Scientist: The surface this nanobody covers is a helix and nearby loops and strands of the bacterial UPF0102 protein Daro_0503.

The target sequence is: MQVKANDTTTARGREAEDRAARHLERGGLRVVERNFRIRGGEIDLICRDGKGLVFVEVRQRSRSDFGGAGASITAGKRRRIVLAAQHYLLGKPDCDCRFDCVLIDGEQLEWIKHAFSADD

The starting nanobody is: QVQLVESGGGLVQAGGSLRLSCAASESISSFVAIGWFRQAPGPEREFVATIFWLTGLTYYRNSVKGRFTISRDNAKNTVYLQMNNMKPEDTAVYYCAASRGLTIRRPSSFAYWGQGTQVTVSS

Colleague: Numbering runs sequentially along each chain. Every structure and outcome here comes from computation, so binding is predicted rather than measured.

Scientist: The starting design is our first parent. How does Ile104→Ser in the binder's CDR3 fare?

Colleague: Ile104 makes a backbone hydrogen bond to target Asp94. The substitution is computed to be unfavorable, with no reliable pose. Serine keeps that backbone, so side-chain bulk may help shape the loop.

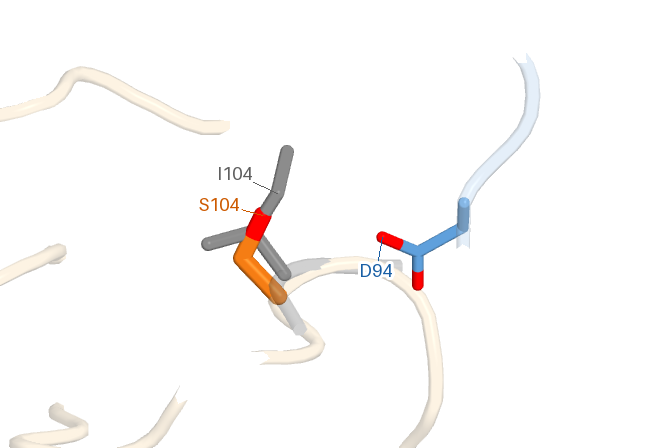
Ile104→Ser near target Asp94, with the old side chain gray, the new one orange and the target blue. These views use one predicted model apiece and draw its polar contacts as dashes; a bond that most other predictions lack is treated as absent in the text.

Scientist: What about Ser30→Gln, Phe52→Ile and Thr103→Asp together?

Colleague: Ser30 in CDR1 grazes target Asp119, Phe52 in CDR2 rests on target Gln86, and Thr103 in CDR3 hydrogen-bonds to target Cys95's backbone. The set is computed to be unfavorable. Its placement is uncertain, and no single substitution can be blamed.

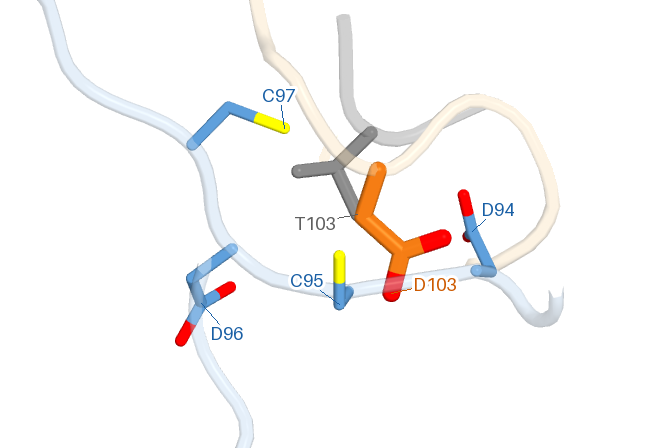
Thr103→Asp beside target residues Asp94 to Cys97.

Scientist: And Arg106→Leu in CDR3?

Colleague: Arg106 forms a salt bridge with target Asp96. Leucine is computed to be unfavorable and yields no dependable pose, probably because it cannot pair with that negative charge.

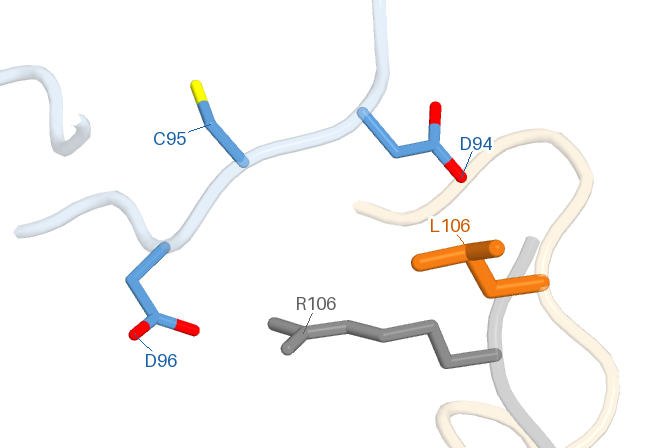
Arg106→Leu with target Asp94, Cys95 and Asp96.

Scientist: What does Thr55→Ile do in CDR2?

Colleague: Thr55 lies against target Leu83 and hydrogen-bonds to target Gln86. This candidate is computed to be unfavorable, and its pose is unresolved. Losing the hydroxyl that bonds to glutamine is a likely cause.

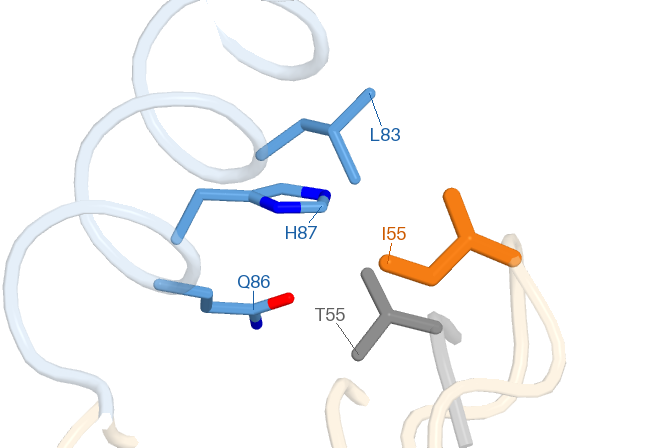
Thr55→Ile near target Leu83, Gln86 and His87.

Scientist: Suppose we combine Phe52→His, Leu57→Tyr and Gly101→Thr.

Colleague: Phe52 and Leu57 both contact target Gln86, with Leu57 also covering target His87 and Leu90. Gly101 just brushes target Ala118. The combination is computed to be unfavorable, without a trustworthy pose. Added polarity may disturb the packing, though the effects are entangled.

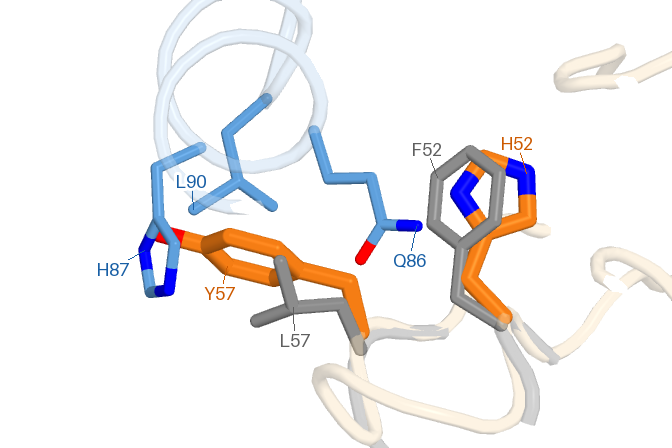
Leu57→Tyr and Phe52→His with target Gln86, His87 and Leu90.

Scientist: How about Ser30→Asn?

Colleague: Ser30 has only its faint contact with target Asp119. The swap is computed to be neutral, so the parent stays. Asparagine makes no lasting contact, suggesting a peripheral position.

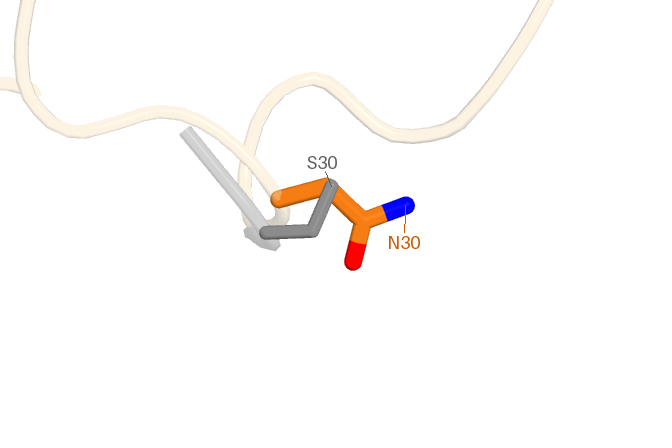
Close-up of Ser30→Asn, with no target residue near enough to draw.

Scientist: And Phe52→His alone?

Colleague: The phenyl ring sits against target Gln86. By itself, histidine is computed to be unfavorable, leaving the docking uncertain. A smaller, more polar ring probably covers the helix less well.

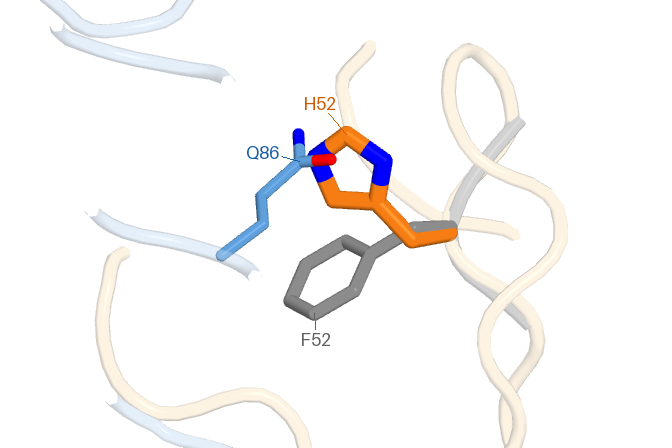
Phe52→His beside target Gln86.

Scientist: What happens with Thr103→Glu, Ile104→Thr and Arg105→Pro?

Colleague: Thr103 bonds to target Cys95's backbone. Ile104 and Arg105 bond through their backbones to target Asp94, which Arg105 also leans on. Together they are computed to be unfavorable, and no clear pose emerges. Proline lacks a backbone NH and glutamate brings charge near target aspartates, but neither effect is isolated.

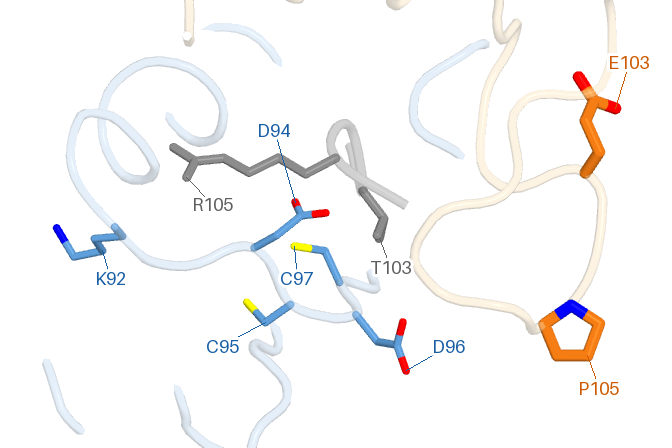
Thr103→Glu and Arg105→Pro near target Lys92, Asp94, Cys95 and Asp96.

Scientist: What about Leu102→Ile in CDR3?

Colleague: Leu102 nestles among target Leu89, Cys97, Phe99 and Ala118. Its isomer is computed to be unfavorable, with no convincing pose. Branching closer to the backbone may fit this hydrophobic site poorly.

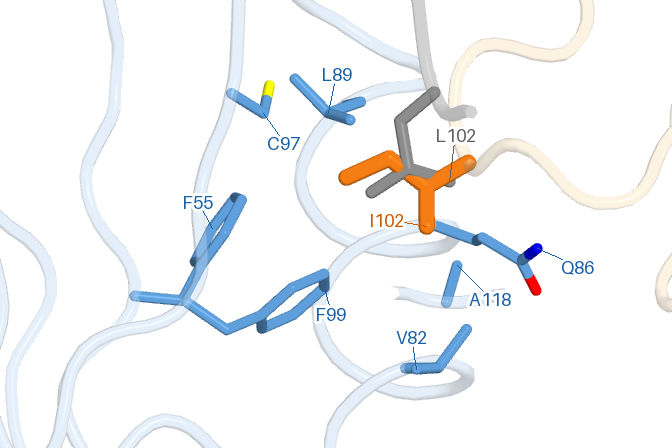
Leu102→Ile among target Leu89, Cys97, Phe99 and Ala118.

Scientist: And Ile104→Lys?

Colleague: Again, Ile104's contact is its backbone bond to target Asp94. Lysine is computed to be unfavorable, and the placement is unreliable. That contact doesn't explain why, but a nearby acid evidently doesn't guarantee that positive charge helps.

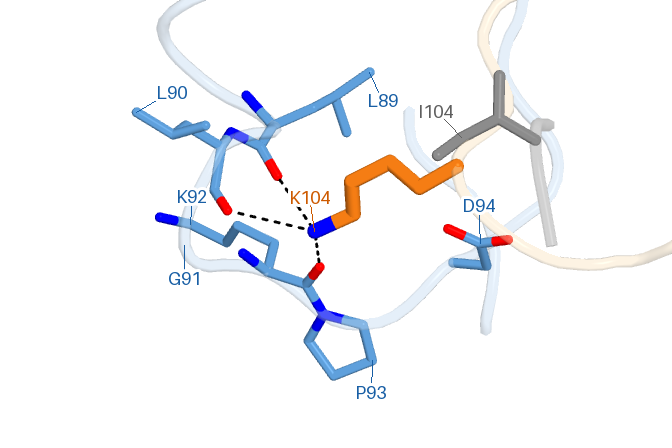
Ile104→Lys beside target residues Leu89 to Asp94.

Scientist: How does Tyr59→Phe in CDR2 fare?

Colleague: Tyr59 hydrogen-bonds to target Gln86's backbone and rests on target Leu90. Removing its hydroxyl is computed to be strongly favorable, making this the new parent. Phe59 keeps the Leu90 contact. Binder Leu54 now reaches target Leu83, Thr55 presses against target Gln86, and Arg105 bonds to target Lys92's backbone. Perhaps a nonpolar side chain lets the binder settle better than the hydrogen bond allowed.

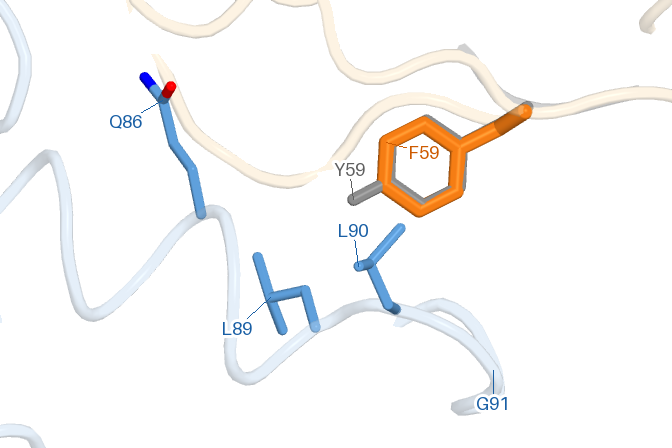
Tyr59→Phe with target Gln86, Leu89 and Leu90.

Scientist: What does Arg105→Gln do on that parent?

Colleague: Arg105 bonds to target Lys92's backbone, lies against target Asp94 and bonds to it through its own backbone. Glutamine is computed to be favorable and is carried forward. The Asp94 contacts remain while the Lys92 bond goes. The charge seems dispensable, though the contacts don't explain the gain.

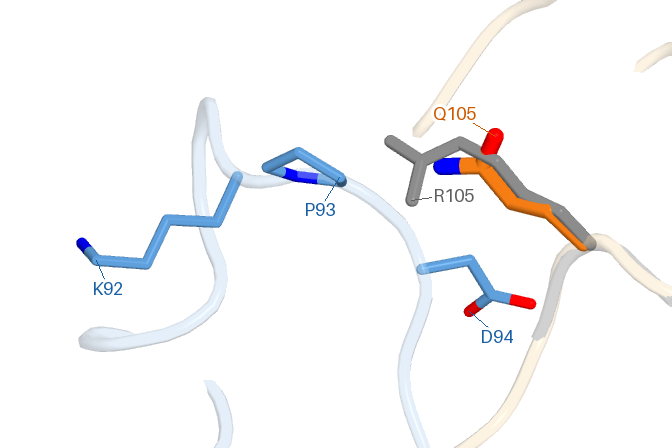
Arg105→Gln near target Lys92, Pro93 and Asp94.

Scientist: And Thr103→Ile?

Colleague: Thr103 touches target Cys95 and hydrogen-bonds to its backbone. This one is computed to be strongly unfavorable, with no credible pose. Both side chains are beta-branched, so the lost hydroxyl or extra bulk is probably responsible.

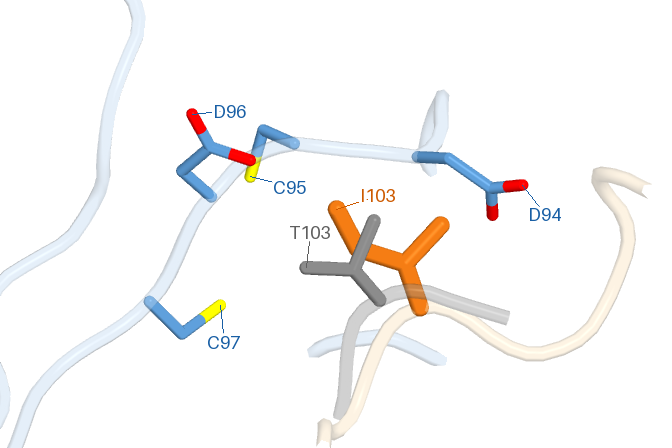
Thr103→Ile beside target residues Asp94 to Cys97.

Scientist: Take Val32→Tyr, Thr55→Leu and Ile104→Lys together.

Colleague: Val32 in CDR1 contacts target Ala118 and Asp119. Thr55 touches target Leu83, Gln86 and His87, hydrogen-bonding to Gln86, and Ile104 has its backbone bond to target Asp94. The trio is computed to be strongly unfavorable, its pose undetermined. Lys104 and a hydrophobic residue at 55 echo earlier setbacks, so Tyr32 cannot be judged separately.

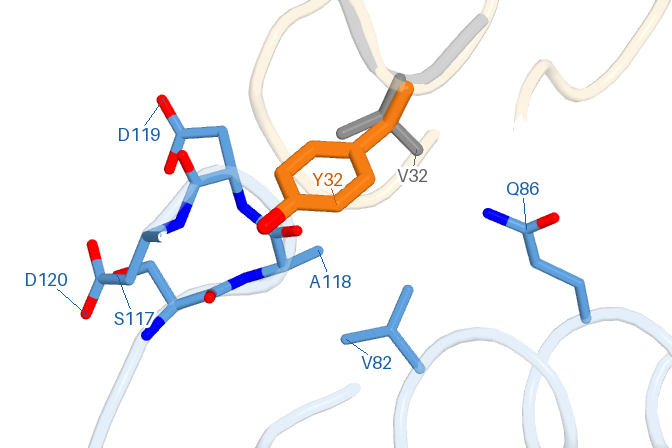
Val32→Tyr near target Ser117, Ala118, Asp119 and Asp120.

Scientist: What about Thr55→Ser, Gly101→Ile and Ile104→Tyr?

Colleague: Thr55 and Ile104 have those same contacts, and Gly101 skims target Ala118. This combination is computed to be favorable and becomes the parent. Ser55 hydrogen-bonds to target Gln86 through both side chain and backbone, while Ile101 finds no consistent partner. Tyr104 keeps the backbone bond, lies on target Pro93 and Asp94, and bonds to the backbones of target Lys92 and Asp94.

Elsewhere, binder Leu54 gains target Val82, and Thr103 bonds to target Asp94. Binder Leu102 trades target Phe99 and Ala118 for Ala85, and Arg100 loses its salt bridge to target Asp119. A closer fit to the helix and following loop may outweigh those losses, but no single substitution can take the credit.

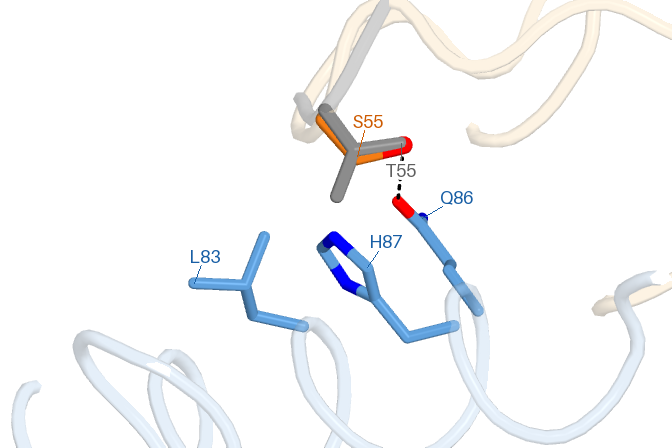
Thr55→Ser with target Leu83, Gln86 and His87.

Scientist: And Phe59→Val?

Colleague: Phe59 now covers target Leu89 and Leu90. Valine is computed to make little difference, so the parent stands. Val59 keeps only Leu90. Binder Phe52 shifts from target Leu89 to Leu90, Tyr104 reaches both, and Ser55 loses its packing against target Gln86. Neighbors apparently compensate for the missing ring.

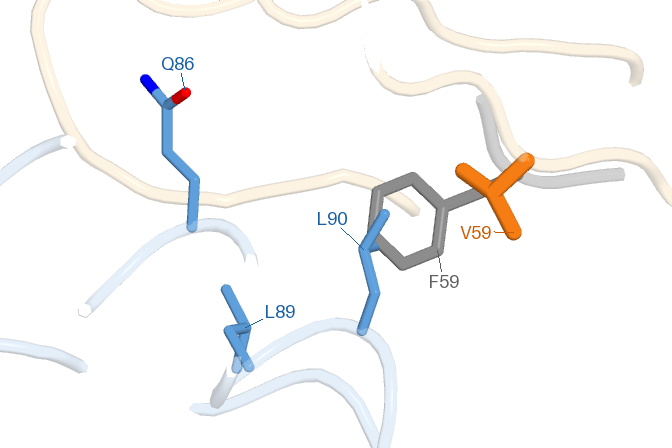
Phe59→Val with target Gln86, Leu89 and Leu90.

Scientist: Which design is best overall?

Colleague: The one carrying Thr55→Ser, Tyr59→Phe, Gly101→Ile, Ile104→Tyr and Arg105→Gln. It is computed to be far more favorable than the start, with a confidently modelled interface.

Its sequence is: QVQLVESGGGLVQAGGSLRLSCAASESISSFVAIGWFRQAPGPEREFVATIFWLSGLTFYRNSVKGRFTISRDNAKNTVYLQMNNMKPEDTAVYYCAASRILTYQRPSSFAYWGQGTQVTVSS

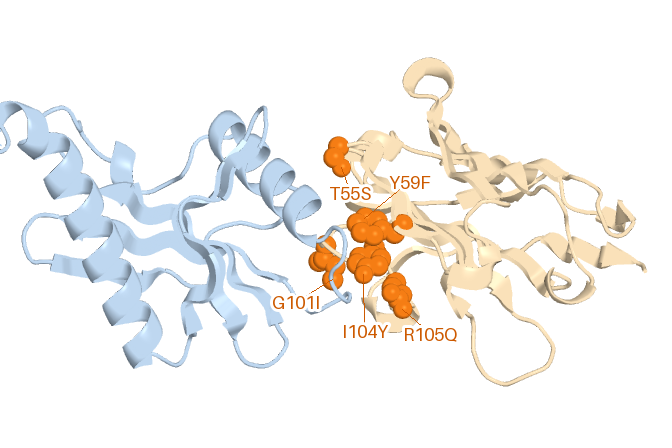
The final complex, with the target pale blue, the binder pale orange and side chains differing from the start as orange spheres.

Scientist: So what does this target want from a binder?

Colleague: On the target helix, the predictions favor nonpolar cover from binder Phe52, Leu54, Leu57 and Leu102, with phenylalanine or valine at 59 against target Leu90. Target Gln86 suits a small hydroxyl side chain at binder position 55.

On the target's Lys92 to Asp96 loop, they favor binder Thr103 as a hydrogen-bond partner, backbone bonds from 104 and 105, neutral glutamine at 105, and Arg106 to pair with the aspartates. Tyr104 fits there too, though it appears only in combination.

They disfavor histidine at binder position 52, tyrosine at 59, isoleucine at 55, 102 or 103, serine or lysine at 104, and leucine in place of Arg106.